# Mutating a minibinder against an SMI1/KNR4 family protein

The target is an SMI1/KNR4 family protein from Flavobacteriaceae.

Target sequence: MPVKFEKIMWYDRLRFYDKQPGLTETPGADYFTKPLIAEEIKVWQMEELYSGFQADEKVNIPASLYLPKEFHKLLWYSNGGTIINGDREFDYFSLRGIRYFYFAYGFPKWAPCFLPIAFNGGGVFYAYDFRDTRHIHLVAASAGNLDYESAVFIGKTLTEVLGKTTNIEDELYV

Starting binder: MKKRSALKFIKDRLTQIENFPVDEEELKKAKEIADKIINDEDDYDPYFIAFTRLINEIIKEAKK

Folding the sequences together gives this model.
């Protein structure tokens, strides 16, 4: 367990809002791939939000999903928060938020190999694409049309992605 | 996410699907959820999630 958190130098020049306490626990290797518990299944089926919606009772989560080390370091600094570079807003999730939003927004059905980590200040996800485990990278994906075909490559690393200044939504509609 | 951005997303998605052959009951439900967000839910995240799930169902069905 880390005693002190590494500072990620690239974000020193960026505007950071909604600073949270850093993550102090190390998630298990299966944190994102373990089966849903009963409470999580209720969210997946939208039982508490929209009765009458029917989703499959089985949820198959790819075994390849894991927390990339670069993002783990960001969570050690702040477990969720907002980074802004020009028009590029990165409203990123806590560790628990990543798992919750994965099934709450329907990723197992429509883009199971995307691990969502942030919103753009609107309805566009930043996500890690695990379809080719040798070349994990980041994509932009619309929450309103979630699939592999509509998603767009936005960079190989967080540093590359957050070094740009435009809203990632602009990249979806090229 | 700011509520203004969520409202813009909702408006844009409802406009988008008006050009689709959509199930009228599903469209009605999407508008009802959107109205809850518009009319006063300070904790609108659950309704935004429900809205996006429903919009995806509508779009994917229309593409079949």
């Amino acid at each position: 367990m880390p005693v002190k958190f590494e500072k990620i130098m690239w974000y020193d020049r960026l505007r950071f809002y909604d600073k949270q306490p850093g993550l102090t626990e190390t998630p298990g290797a299966d944190y994102f791939t373990k089966p849903l518990i009963a409470e999580e299944i209720k969210v997946w089926q939208m039982e508490e939000l929209y009765s009458g919606f029917q989703a499959d009772e089985k949820v198959n989560i790819p075994a390849s999903l894991y927390l990339p080390k670069e993002f783990h370091k960001l969570l050690w600094y702040s477990n969720g928060g907002t980074i802004i570079n020009g028009d590029r807003e990165f409203d990123y999730f806590s560790l628990r938020g990543i798992r919750y939003f994965y099934f709450a927004y329907g990723f197992p059905k429509w883009a199971p190999c995307f691990l969502p980590i942030a919103f753009n200040g609107g309805g566009v996800f930043y996500a890690y694409d695990f379809r080719d485990t040798r070349h994990i990278h980041l994509v932009a994906a619309s929450a309103g049309n979630l699939d592999y075909e509509s998603a767009v490559f936005i960079g190989k690393t967080l540093t590359e992605v957050l070094g740009k200044t435009t809203n990632i939504e602009d990249e979806l509609y090229v | 996410m700011k509520k203004r951005s969520a409202l813009k997303f909702i408006k844009d998605r409802l406009t988008q699907i008006e050009n689709f052959p959509v199930d009228e009951e599903e469209l009605k439900k999407a508008k009802e959820i959107a109205d809850k967000i518009i009319n006063d839910e300070d904790d609108y995240d659950p309704y935004f999630i429900a809205f996006t799930r429903l919009i995806n169902e509508i779009i994917k069905e229309a593409k079949k």

All structures and binding effects described here were computed, not measured.

## The binder's third helix

The first variant was N56M+E57W+I59Y. Binder Asn56 had hydrogen-bonded to the target backbone at Ala143 and Leu146, Glu57 had paired with target Lys109, and Ile59 had rested on target Asn145. Predicted affinity fell sharply. No reliable binding mode emerged, possibly because bulky groups had displaced polar contacts.

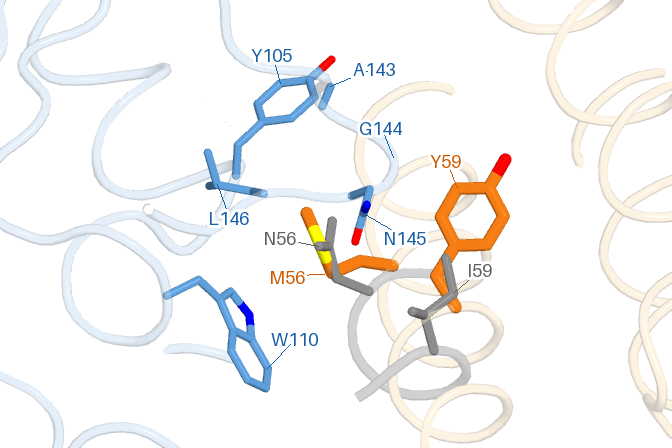
N56M and I59Y near target Trp110, Ala143 and Asn145, with old side chains gray, new ones orange and target residues blue. Each close-up shows one of several predicted models, with close polar atoms joined by dashes; the text goes by what most predictions agree on, which may be fewer bonds.

F48M+I49L+R53E changed two residues lying against target Tyr105, plus Arg53, which bonded to the backbone of target Trp44 and Ala104. The result was a large fall in predicted affinity. The complex could not be modelled with confidence; a likely liability was glutamate, which cannot donate hydrogen bonds to carbonyls as arginine does.

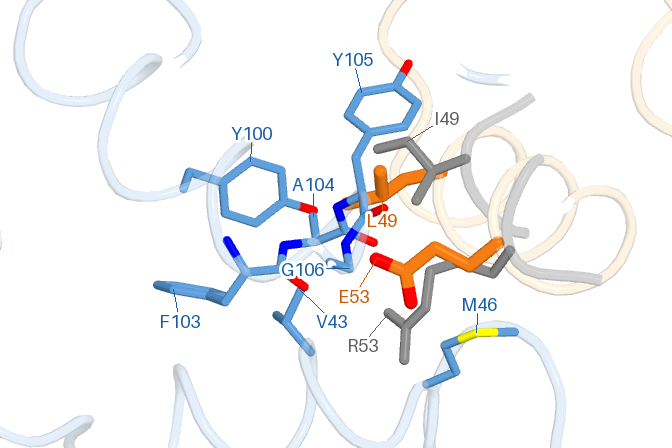
R53E and I49L, overlaid on the earlier pose, near target Met46, Ala104 and Tyr105.

F48Y+N56H+E57Y altered the contact with target Tyr105 and both polar residues beside target Trp110. Predicted affinity fell steeply. The binder's placement became uncertain, and no single ring could be blamed.

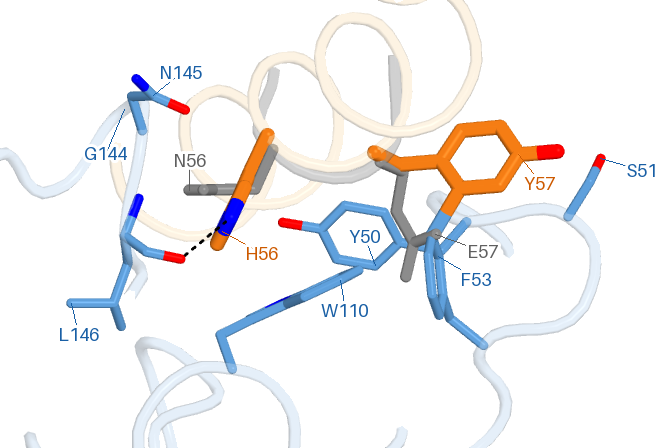
N56H and E57Y near target Phe53, Trp110 and Leu146.

N56F replaced only the amide that lay between target Trp110 and the Ala143–Leu146 loop. This sent predicted affinity far down, leaving no trustworthy pose. A phenyl ring presumably crowded the site and left backbone groups without partners.

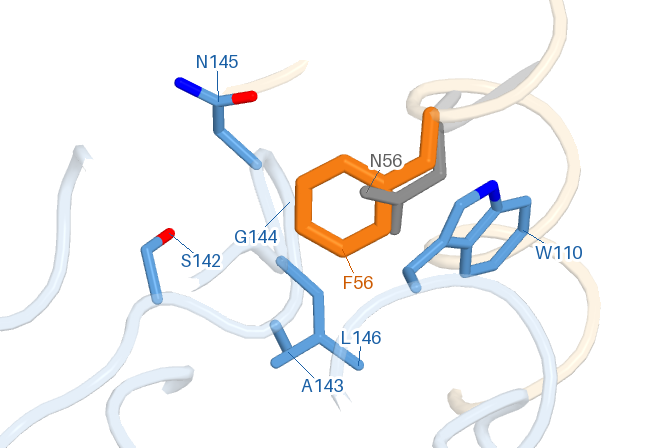
N56F, overlaid on the earlier pose, near target Trp110, Ala143 and Leu146.

K2L+R53M+K60E changed Lys2, which grazed target Gly121, the backbone-bonding Arg53, and Lys60, which paired with target Asp147. Again predicted affinity fell heavily, and the model found no convincing arrangement. Methionine could not reproduce the arginine's bonds, and Glu60 may have repelled Asp147.

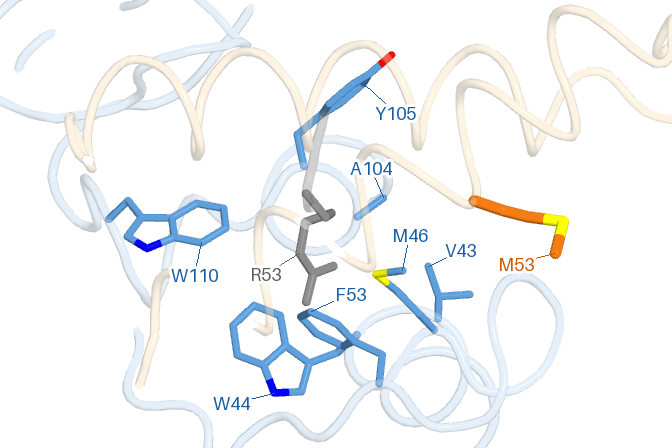
R53M, overlaid on the earlier pose, near target Trp44, Ala104 and Tyr105.

N56Q lengthened the amide beside target Trp110 and Ala143 by one methylene. Predicted affinity rose, and this became the working design. Gln56 kept the bond to Ala143 and traded the one to Leu146 for bonds to Trp110 and the Tyr105 backbone. The extra reach probably let it bridge the two sides of the site.

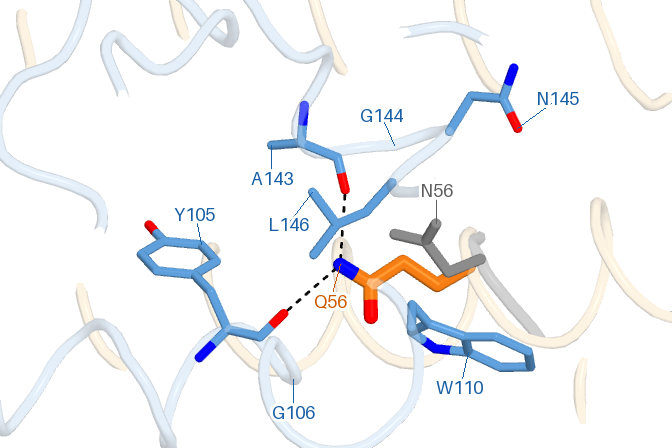
N56Q among target Tyr105, Trp110 and Ala143.

## The flanking helices and the target's Ala143–Asp147 loop

In K29Q+D45R+T52S, binder Lys29 had touched target Leu49 and Tyr50, Asp45 had lacked a stable partner, and Thr52 had sat against target Tyr105 and Ala143. Predicted affinity fell. Gln29 lost the Leu49 backbone bond, Ser52 lost Ala143, and Gln56 exchanged its Tyr105 and Trp110 bonds for one to Leu146. Any of these could have contributed.

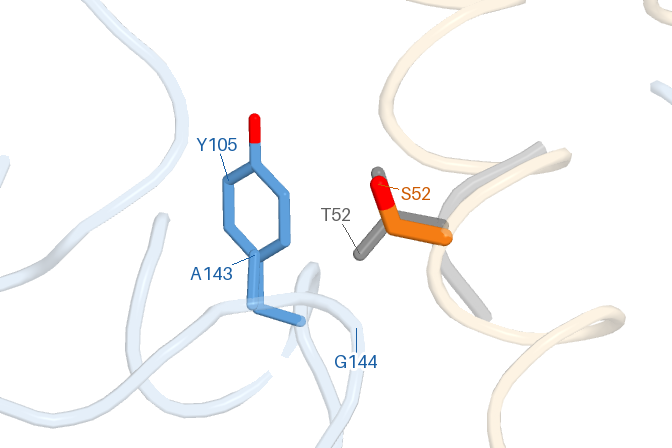
T52S near target Tyr105, Ala143 and Gly144.

Q16F changed a first-helix residue with no persistent target contact. It brought a fall in predicted affinity. The ring found no partner either, while binder Ile55 and Gln56 lost touch with target Gly144, suggesting an indirect effect.

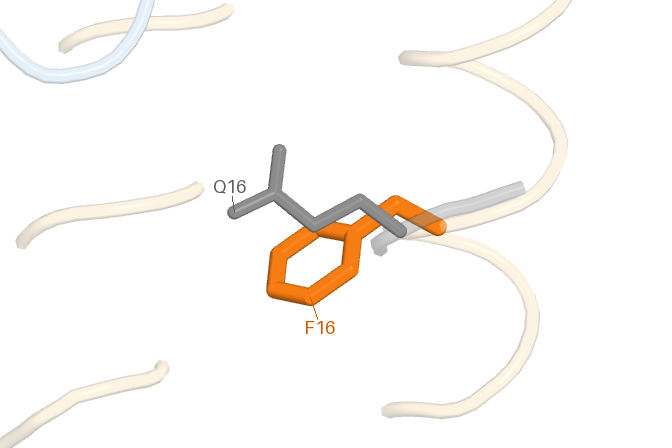
Q16F, with no target residue close enough to draw.

R13Y+P46I+Q56V replaced Arg13 and Pro46, which only brushed target Gly144 and Leu49 respectively, and the bridging Gln56. Predicted affinity fell a long way, and the binder shifted. Tyr13 bonded to target Ser142, but Val56 offered only packing, so losing the amide was a plausible cause.

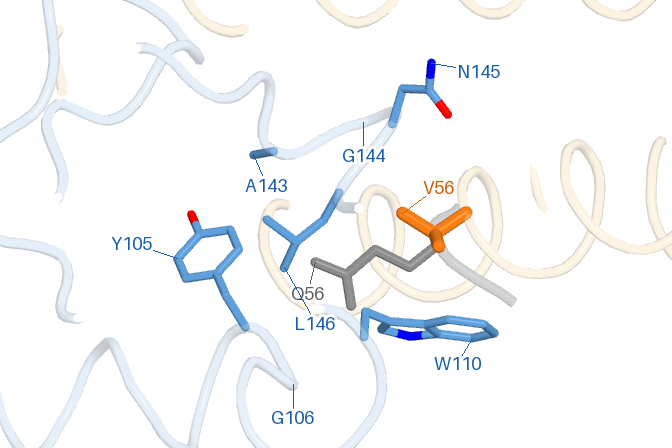
Q56V near target Tyr105, Trp110 and Ala143.

R13H+T52S+K60H changed Arg13 at the edge of target Gly144, Thr52 against Tyr105 and Ala143, and Lys60 with its salt bridge to Asp147. With a rise in predicted affinity, this became the working design. His13 bonded to target Ser142 and Asn145, Ser52 kept the threonine's contacts, and binder Gln16 now reached Asn145. His60 gave up the salt bridge but retained Trp110 packing and a bond to the Leu146 backbone. A closer fit around this loop may have helped, though the credit could not be divided.

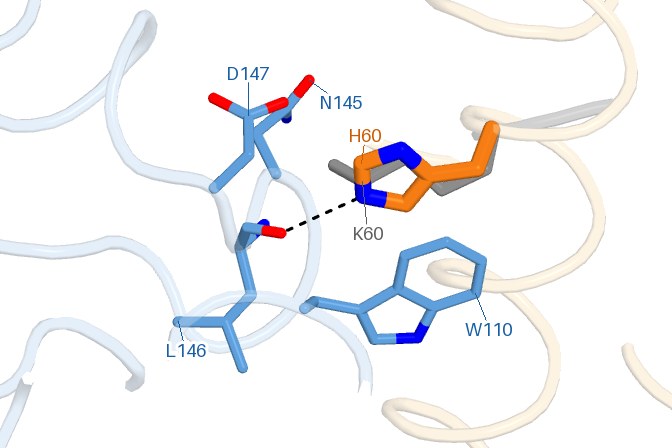
K60H near target Trp110, Leu146 and Asp147.

## The target's Tyr105 site and Gly121 loop

S5R+P46F+R53L replaced binder Ser5, bonded to the target's Gly121 backbone, Pro46, against target Leu49, and Arg53. Predicted affinity fell markedly. Arg5 found backbone bonds at target Asp87 and Asn120, but Leu53 merely touched Tyr50 and Tyr105. The new bonds apparently could not make up for those lost at Trp44 and Ala104.

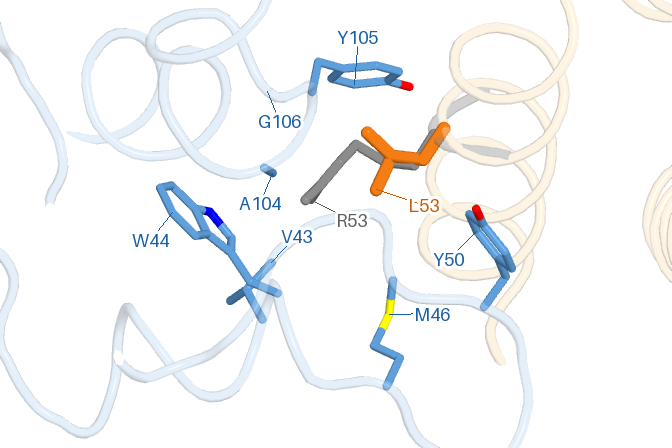
R53L near target Trp44, Tyr50 and Tyr105.

H13R+R53Q+L54Y took away His13 from target Ser142 and Asn145, Arg53 from Trp44 and Ala104, and Leu54 from Tyr50 and Phe53. A steep fall in predicted affinity followed. Arg13 made only glancing contact and Tyr54 nothing lasting. Gln53 bonded to target Tyr105 and Trp110 but seemed too short to replace arginine.

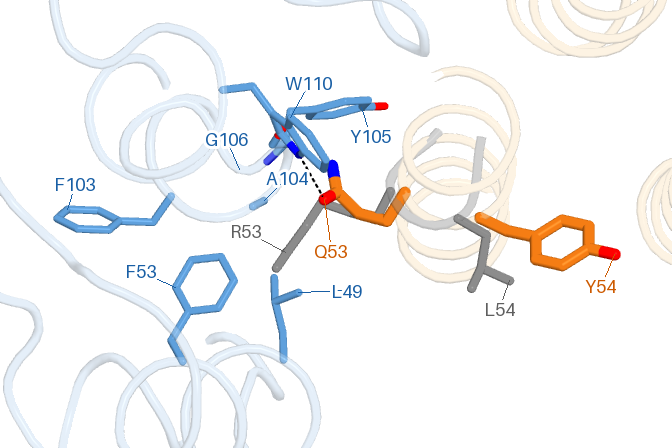
R53Q and L54Y near target Phe53, Tyr105 and Trp110.

S5Y replaced the serine bonded to target Gly121. Predicted affinity was essentially unchanged, and the working design stayed. Tyr5 lay on Gly121 and Gly122, perhaps trading the hydrogen bond for comparable packing.

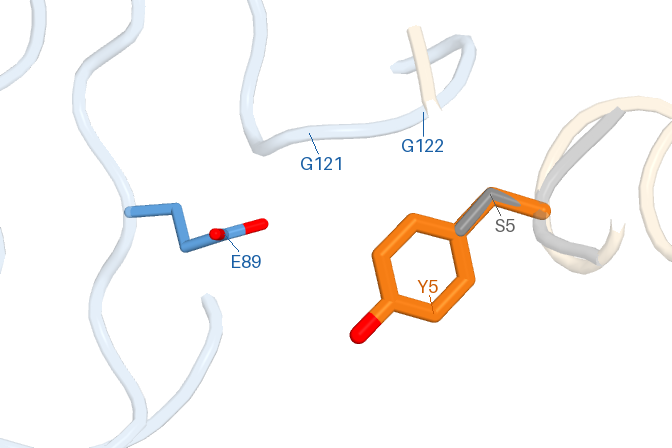
S5Y near target Glu89, Gly121 and Gly122.

S5R+R53L+I55M combined changes at the Gly121 contact, the Trp44 and Ala104 anchor, and binder Ile55, which covered target Gly144. Predicted affinity fell drastically, with no dependable pose. Losing Arg53 was again the leading suspect.

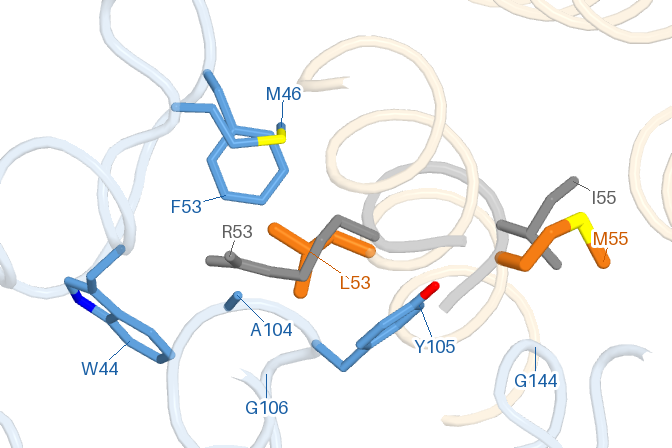
R53L and I55M, overlaid on the earlier pose, near target Trp44, Tyr105 and Gly144.

## Around the rim and back to the third helix

D12R reversed a binder charge that sat near the like-charged target Glu169. Predicted affinity held level, so the mutation was not kept. Arg12 leaned on target Tyr173 without pairing with Glu169, and any relief of repulsion was apparently small or offset.

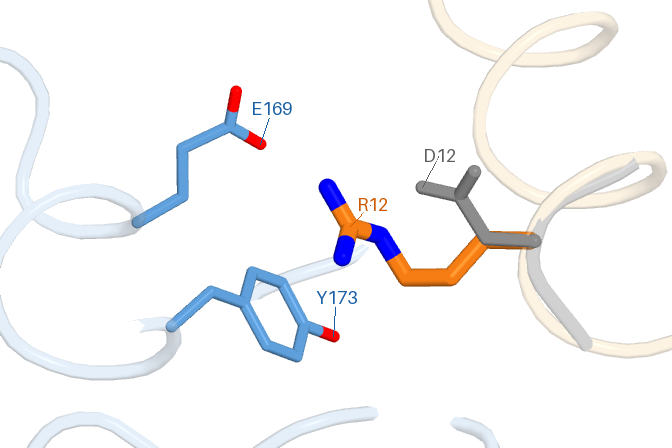
D12R near target Glu169 and Tyr173.

E41D shortened a binder loop residue that had no regular contact with the target. Predicted affinity barely moved, and the working design stood. Asp41 likewise stayed out of the interface.

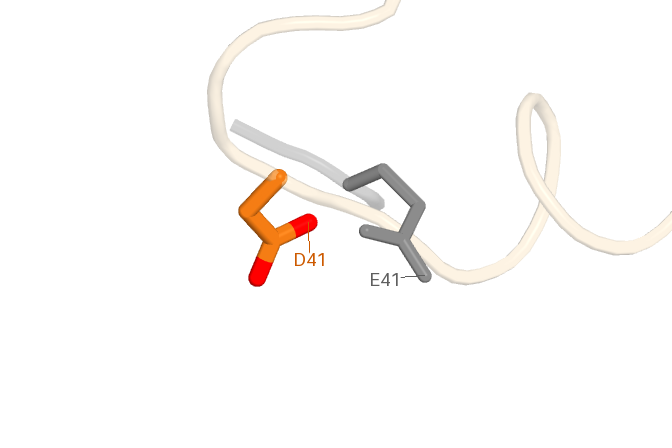
E41D, with the old binder overlaid on the new pose and no target residue close enough to draw.

I55M tested the contact with target Gly144 on its own. It left predicted affinity about the same and was not adopted. Met55 covered the same glycine, making it an unlikely cause of the fall with S5R+R53L+I55M. Binder His13 and Gln16 lost their hydrogen bonds while other contacts formed, suggesting that those bonds were replaceable.

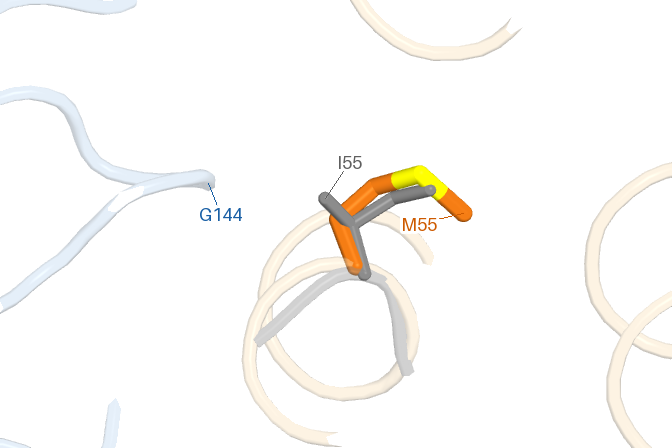
I55M beside target Gly144.

Q16F+A50K+R53L changed Gln16, now bonded to target Asn145, Ala50, which skimmed target Met46 and Leu49, and the anchoring Arg53. Predicted affinity fell sharply. Neither Phe16 nor Lys50 held a partner, and Leu53 lay on target Tyr105 and Trp110 without hydrogen bonds. The missing arginine probably mattered, though Q16F had also been unfavorable alone.

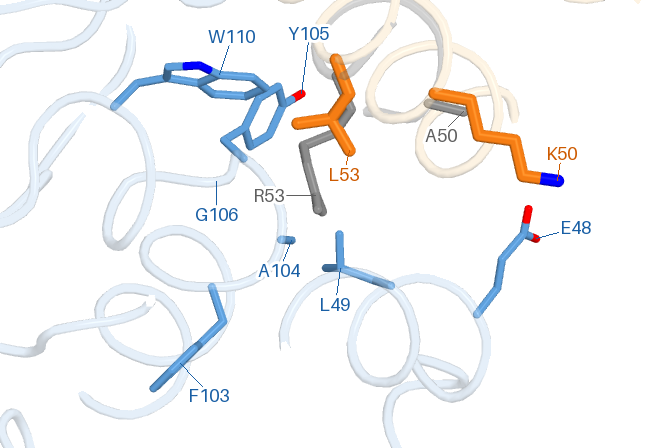
R53L and A50K near target Leu49, Tyr105 and Trp110.

E57M replaced the glutamate that touched target Phe53 and paired with Lys109. There was no appreciable change in predicted affinity, and the mutation was set aside. Met57 kept the Phe53 contact, so the salt bridge appeared dispensable.

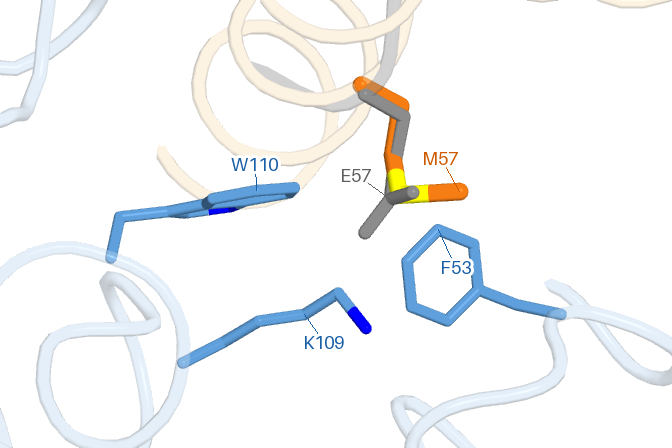
E57M near target Phe53, Lys109 and Trp110.

## The interface as a whole

The best design carried R13H+T52S+N56Q+K60H. Its predicted affinity was far above that of the starting binder, and its interface was modelled with confidence.

Final binder: MKKRSALKFIKDHLTQIENFPVDEEELKKAKEIADKIINDEDDYDPYFIAFSRLIQEIIHEAKK

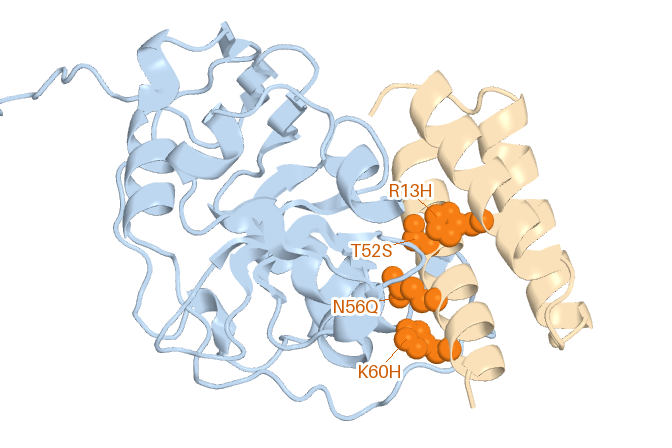
The final complex, with the target pale blue, the binder pale orange and the mutated side chains as orange spheres.

The predictions favored a third helix that delivered long hydrogen-bond donors to the target's backbone amid aromatic side chains. At binder position 53 they favored arginine, reaching target Trp44 and Ala104. Every variant replacing it fared much worse, although each carried other mutations. At position 56 the evidence was direct: glutamine, linking target Tyr105, Trp110 and Ala143, outdid asparagine, whereas phenylalanine was strongly disfavored.

Around that pair, the favored design kept hydrophobic Phe48 and Ile49 on target Tyr105, Leu54 on Tyr50 and Phe53, and isoleucine at 55 on Gly144, where methionine served equally. Histidines at 13 and 60 and serine at 52 suited the target's Ser142–Asp147 stretch, but were favored only as a set.

Positions 5, 12, 41 and 57 each tolerated a substitution without predicted gain, and a rim salt bridge seemed to count for little. The predictions argued against phenylalanine at 16 and, above all, against trading the backbone hydrogen bonds of positions 53 and 56 for hydrophobic bulk.